# Swap by swap: a nanobody against a DUF4258 protein

The target is the DUF4258 domain-containing protein from Chitinophaga caeni.

Target sequence: MKIIIMSIVVITCLNSGLYSQSMVQQQRIARKMMDTLGLTREKMKRIYNVNISLQELKYEARRQHTNIDSIQVLFQSIENRRDSLYRIIIADSVLFSTYKRKKVQLVSIE

Starting nanobody, numbered sequentially along the chain: DVQLVESGGGLVQPGGSLRLSCAASESISGISMMAWYRQGPGEQRELVAVILKGGSTLYADSVKGRFTISRDNAKNMVYLLMSNLRPEDTAVYYCNRNDFRPWGQGTQVTVSS

Backbone model:
Amino acid sequence: MKIIIMSIVVITCLNSGLYSQSMVQQQRIARKMMDTLGLTREKMKRIYNVNISLQELKYEARRQHTNIDSIQVLFQSIENRRDSLYRIIIADSVLFSTYKRKKVQLVSIE
Amino acid sequence: DVQLVESGGGLVQPGGSLRLSCAASESISGISMMAWYRQGPGEQRELVAVILKGGSTLYADSVKGRFTISRDNAKNMVYLLMSNLRPEDTAVYYCNRNDFRPWGQGTQVTVSS
Repeated sequence: MKIIIMSIVVITCLNSGLYSQSMVQQQRIARKMMDTLGLTREKMKRIYNVNISLQELKYEARRQHTNIDSIQVLFQSIENRRDSLYRIIIADSVLFSTYKRKKVQLVSIE
Repeated sequence: DVQLVESGGGLVQPGGSLRLSCAASESISGISMMAWYRQGPGEQRELVAVILKGGSTLYADSVKGRFTISRDNAKNMVYLLMSNLRPEDTAVYYCNRNDFRPWGQGTQVTVSS
């Protein structure tokens, strides 16, 4: 697993999540997920709502902790939760496997 | 740093209902998500239900249509209403806001076959 890569992506998203720019970025990620996986618009909206909630959890983790190692552990836990929630929304084992393989590309900026 | 305590479990017959409660030590109105998990005998802990800050809910396929998660921000409570219970729902149920540790003691639900 590319845990280091996922941690870098998570940190980047957290830095940009303090303003409305972060909401736009989370919407772009949800749209990229829809386009790449062929999801319905309803599933894309549910992914967006999850993305916003997960970003709030990352903000809470950074506010309550100053140790970078502790923050990294919490961020990995949040990414594990992303996978669980996305599995429920996608509801297709083949598409979920595709998401897992392409996760870094899909949940990064671009 | 919010403490969460689960309660409401018990022994119930198949087809029965239970409501689990999760009492929070602090306000939950600002918390982005709350979740119920369960762990059956010899199994890994699995996500059962999630409620987001805006009220949207998500359910594992195994419980969809039978379980309902809800929150009462005024009472700092999260609930899991379980209906039409089956033996495979037998597990220790945990409330948590993410996969953060430590987990609480949980509350045992036993559905007799």

Every structure and every change in binding described here comes from computation, not from measurement.

## Round 1: S32P

S32P, in the binder's CDR1, is predicted to bind better than the starting design. Ser32 hydrogen-bonds to the backbone of target Ser53 and rests against target Ser53 and Glu56. Proline keeps both neighbours, bonds to Ser53 through its own backbone, and also reaches target Leu57 and Glu60. Its compact ring probably suits this helix face and may stiffen the loop. This design becomes the parent, the basis for the next swap.

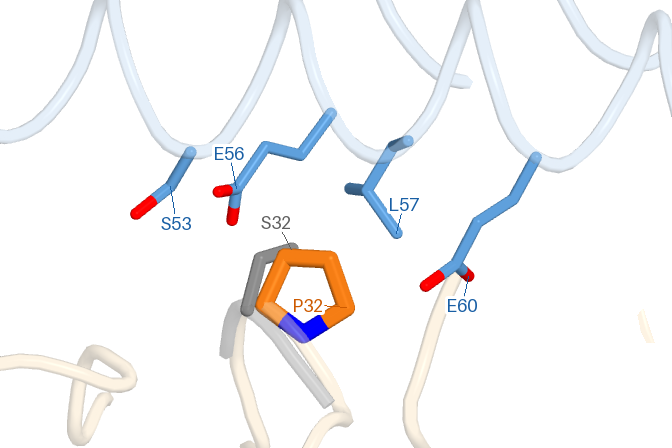
S32P with target Ser53, Glu56, Leu57 and Glu60, showing the old side chain in gray, the new one in orange and target residues in blue. Each close-up shows one of several predicted models, with close polar atoms joined by dashes; the text follows the consensus of the predictions, so the two can differ.

## Round 2: P32T

With P32T, predicted affinity is far lower than the parent's. Threonine still touches target Ser53, Glu56 and Leu57, but the hydrogen bond and the Glu60 contact disappear, and binder Met33 loses target Leu54. Similar size apparently cannot replace proline's ring, so Pro32 stays.

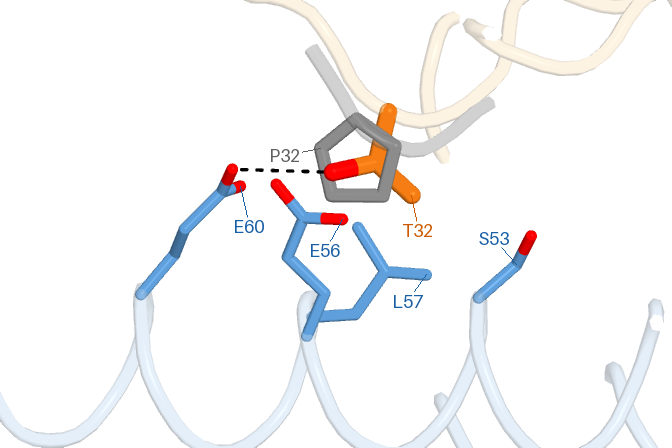
P32T beside target Ser53, Glu56, Leu57 and Glu60.

## Round 3: P32K

P32K is predicted to be very harmful. Lysine might seem a natural partner for target Glu56 and Glu60, which proline touches, but the variant has no reliable modelled placement, so contacts cannot explain the drop.

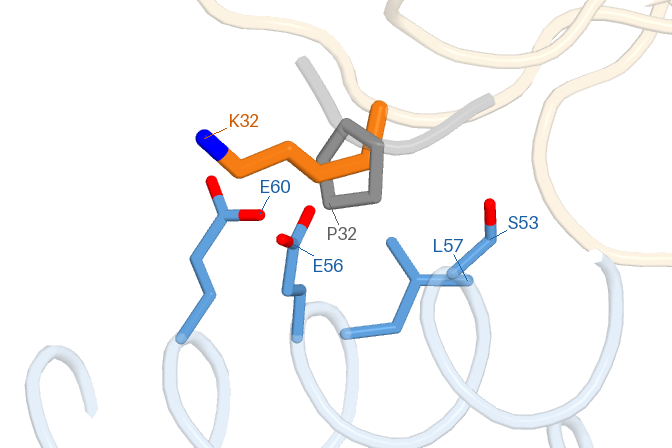
P32K with target Ser53, Glu56, Leu57 and Glu60.

## Round 4: L58D

Predicted affinity decreases with L58D, in CDR2. Leucine lies against target Leu85 and Ile89, and aspartate gives up both for a salt bridge to target Arg46. Elsewhere, binder Leu47 gains target Ile88 while binder Pro32 loses target Glu60. The charge pair probably does not repay the lost hydrophobic packing, and the parent stands.

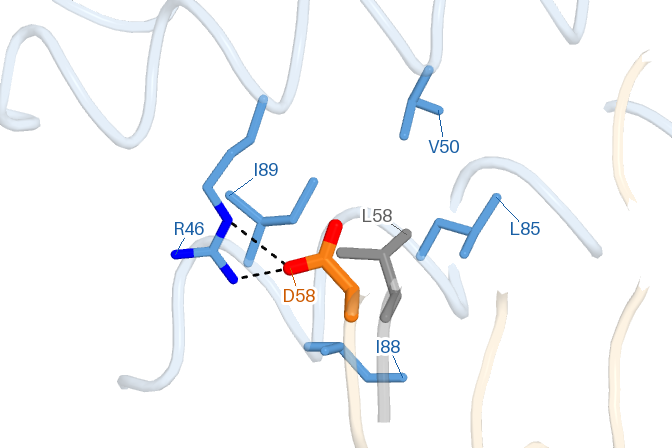
L58D among target Arg46, Val50, Leu85, Ile88 and Ile89.

## Round 5: P32H and L58N

When P32H and L58N come together, the modelled interface deteriorates sharply. Of proline's partners, His32 retains only target Glu56, and binder Lys53 loses its salt bridge to that residue. Asn58 hydrogen-bonds to target Arg46 and keeps Ile89 but lets go of Leu85. Both sites shed packing, so the blame cannot be assigned to either alone.

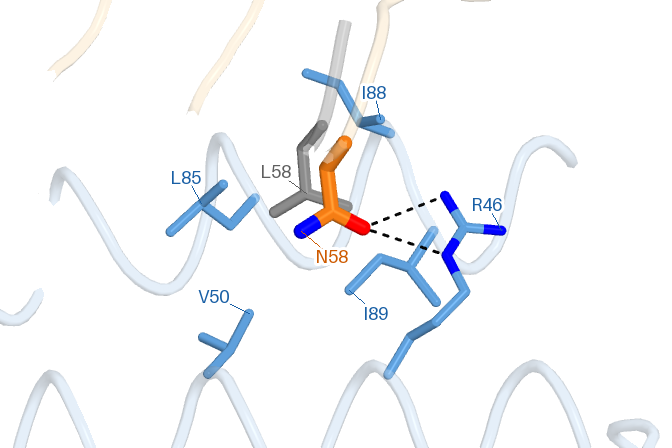
L58N with target Arg46, Val50, Leu85, Ile88 and Ile89.

## Round 6: R97Q

R97Q, in CDR3, leaves predicted affinity about the same. Arginine's salt bridge to target Glu60 goes, and glutamine makes a backbone hydrogen bond to target Arg81. Either the bridge is worth little or the new bond offsets it. The parent keeps Arg97.

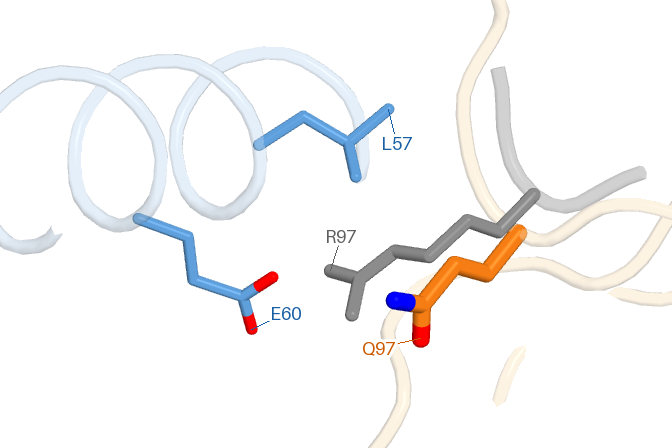
R97Q near target Leu57 and Glu60.

## Round 7: D99S

Also in CDR3, D99S is predicted to be harmless, with no real gain. In this parent Asp99 only grazes target Ser77, and serine just brushes Ser77 and Arg81. There seems to be little to lose, and the swap is not kept.

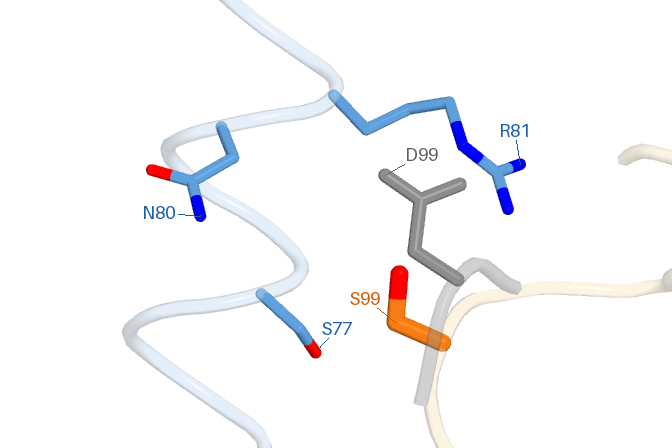
D99S beside target Ser77, Asn80 and Arg81.

## Round 8: P32R

The P32R variant is predicted to bind much worse. It gives up proline's fit against the target helix, and the resulting complex is too uncertain to read contacts from. As with lysine, nearby acidic residues are not enough to recommend a positive charge.

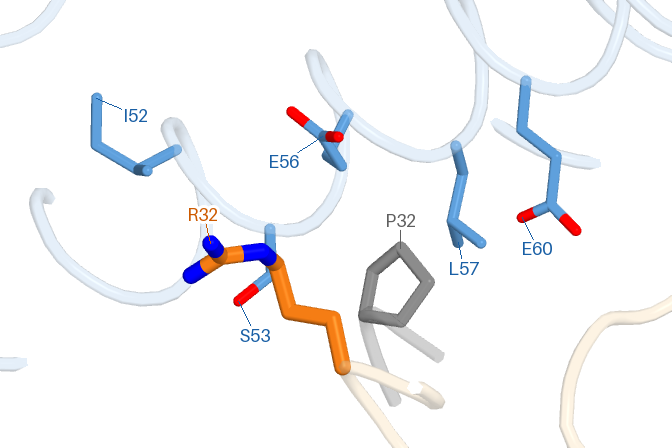
P32R with target Ile52, Ser53, Glu56, Leu57 and Glu60.

## Round 9: R97K

Predicted affinity hardly moves with R97K. Lysine preserves both the positive charge and the salt bridge to target Glu60, although binder Pro32 slips away from that glutamate. This conservative exchange is not carried forward.

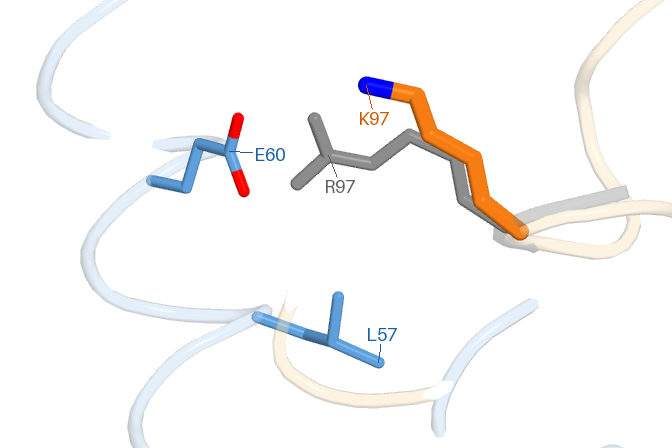
R97K next to target Leu57 and Glu60.

## Round 10: L52V and D99G

Pairing L52V in CDR2 with D99G in CDR3 lowers predicted affinity greatly. In the parent, Leu52 sits against target Asn49 and Val50, while Asp99 scarcely meets target Ser77. The variant cannot be placed with confidence. Valine may be too short, or glycine may loosen CDR3, but neither swap is tested alone.

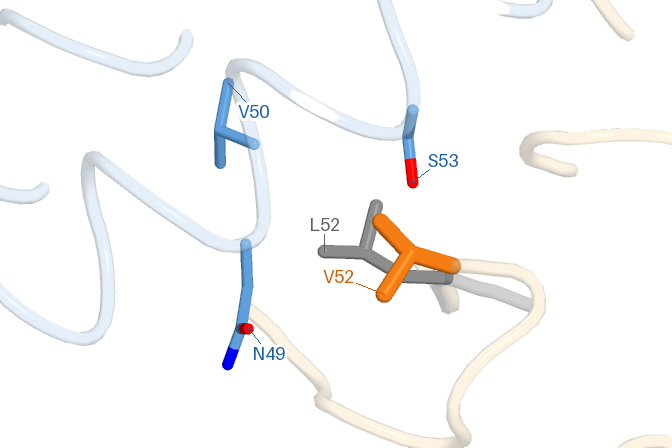
L52V with target Asn49, Val50 and Ser53.

## Round 11: P32E and L52N

P32E with L52N is predicted to be strongly harmful. No dependable structure emerges, so any explanation is conjecture. Glutamate would bring negative charge toward target Glu56 and Glu60, and asparagine would put a polar group where leucine covers target Val50. Both swaps are dropped.

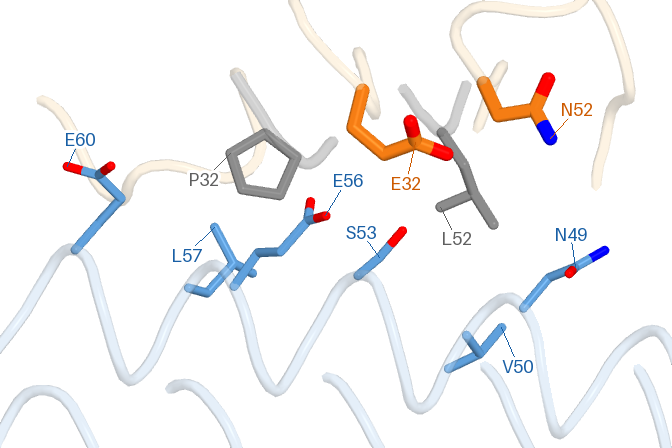
P32E and L52N with target Asn49, Val50, Ser53, Glu56, Leu57 and Glu60.

## Round 12: S56E and F100W

With S56E in CDR2 and F100W in CDR3, the modelled interface improves. The binder's new Glu56 keeps serine's hydrogen bond to target Asn49 and adds packing and a salt bridge with target Arg46. The backbone of binder Thr57 now bonds to that arginine too.

Phe100 touches target Val73 and Leu74, whereas the larger tryptophan spans Leu74, Ser77 and Ile78. Binder Met33 loses target Leu54. The charge pair, the broader ring or both could supply the gain, and both swaps enter the parent.

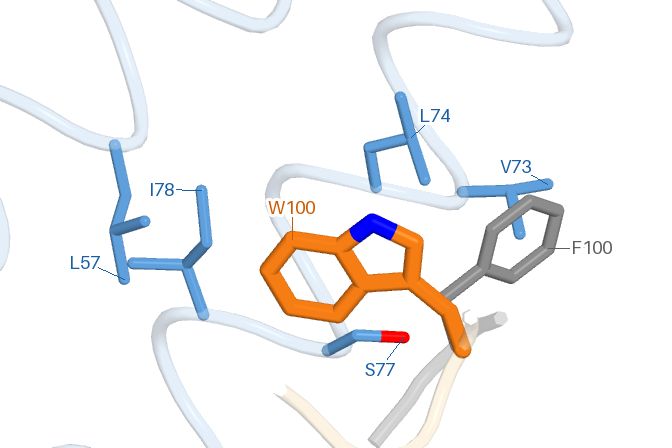
F100W among target Leu57, Val73, Leu74, Ser77 and Ile78.

## Round 13: L58E

Predicted affinity increases with L58E. In this parent, leucine contacts target Val50, Ile88 and Ile89. Glutamate forms a salt bridge with target Arg46 while lying against Leu85 and Ile89. Being one methylene longer than aspartate, it can apparently pair its charge and still cover hydrophobic surface.

The effects spread: binder Glu56 loses its Arg46 contacts and its hydrogen bond to target Asn49. Meanwhile binder Met33 regains target Leu54, binder Leu47 meets target Leu85, and the backbone of binder Arg97 bonds to target Arg81. This is the new parent.

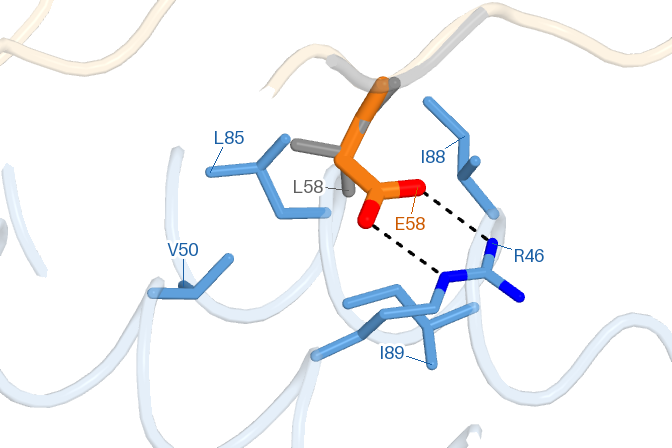
L58E with target Arg46, Val50, Leu85, Ile88 and Ile89.

## Round 14: E58D

E58D is predicted to bind worse. Aspartate retains the salt bridge to target Arg46 but loses Leu85 and Ile89, and a new contact between binder Trp100 and target Ile78 does not compensate. Since the charge is unchanged, this supports the reading from round 4 that packing matters here. Glu58 stays.

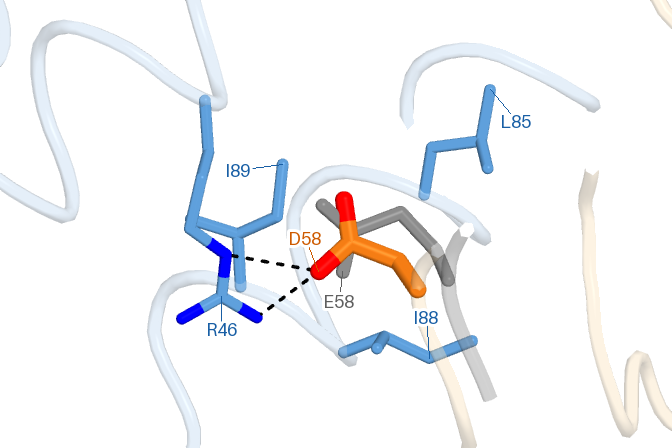
E58D beside target Arg46, Leu85, Ile88 and Ile89.

## Round 15: R97F

R97F is predicted to bind about as well as the parent. Phenylalanine loses the salt bridge to target Glu60 but keeps the backbone bond to target Arg81, which needs no particular side chain. Binder Trp100 picks up target Leu57 and Ile78. The bridge again looks dispensable, though the parent is unchanged.

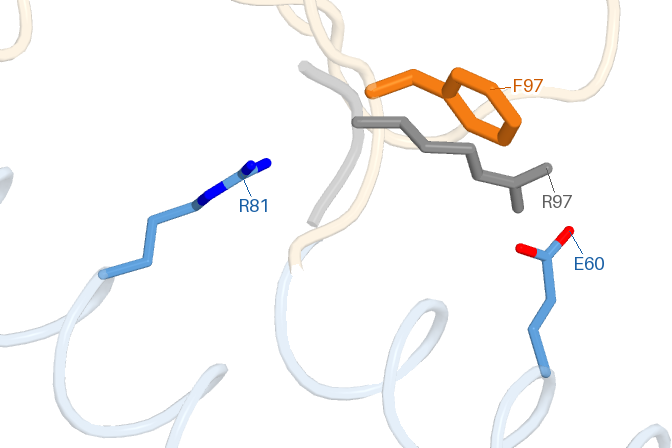
R97F with target Glu60 and Arg81.

## Round 16: D99T

D99T makes essentially no difference to predicted affinity. In this parent, Asp99 rests on target Ser77 and Arg81 and forms a salt bridge with the latter. Threonine keeps the packing and trades the bridge for a hydrogen bond to Ser77, plausibly an even exchange. Asp99 is retained.

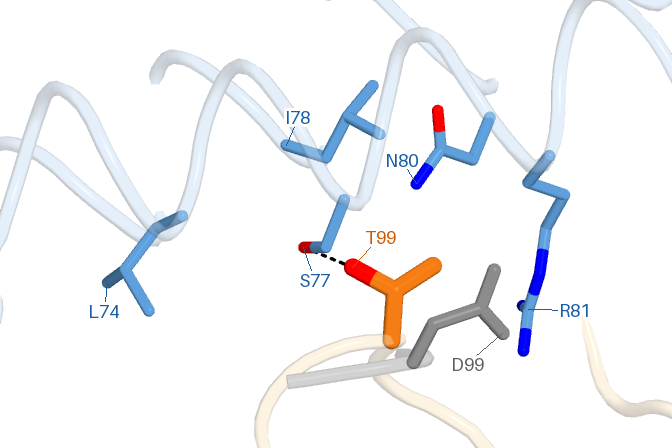
D99T among target Leu74, Ser77, Ile78, Asn80 and Arg81.

## The resulting design and what the target wants

The best design is the parent from round 13. It carries S32P, S56E, L58E and F100W and is predicted to bind far better than the start, with a confidently modelled interface.

Final sequence: DVQLVESGGGLVQPGGSLRLSCAASESISGIPMMAWYRQGPGEQRELVAVILKGGETEYADSVKGRFTISRDNAKNMVYLLMSNLRPEDTAVYYCNRNDWRPWGQGTQVTVSS

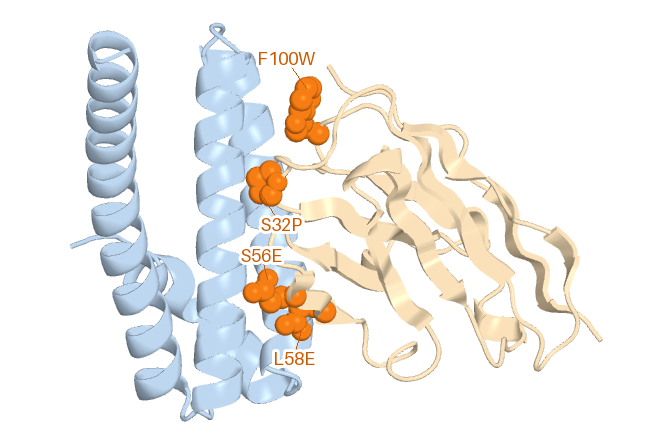
The whole final complex, with the target pale blue, the binder pale orange and the side chains changed by S32P, S56E, L58E and F100W as orange spheres.

On this mostly helical site, the predictions favor hydrophobic packing supported by charge pairs. At binder position 32 they favor proline, set against target Ser53, Glu56 and Leu57. At 58 they favor glutamate, which reaches target Arg46 while covering Leu85 and Ile89. Binder Glu56 and Trp100 are supported only as a pair, and end up touching target Asn49 and target His65 and Leu74, respectively.

Binder Met33, Leu47 and Val50 surround target Leu85, binder Tyr37 and Asn96 hydrogen-bond to target Arg81, and binder Lys53 pairs with target Glu56. None of these is swapped, so their importance is inferred from contacts alone. Binder position 97 tolerates glutamine, lysine and phenylalanine, and 99 tolerates serine and threonine.

The predictions argue against replacing binder Pro32, and against a short acid at 58 that secures a salt bridge at the cost of packing. Keeping binder Leu52 also looks prudent, although both of its replacements come with a second swap.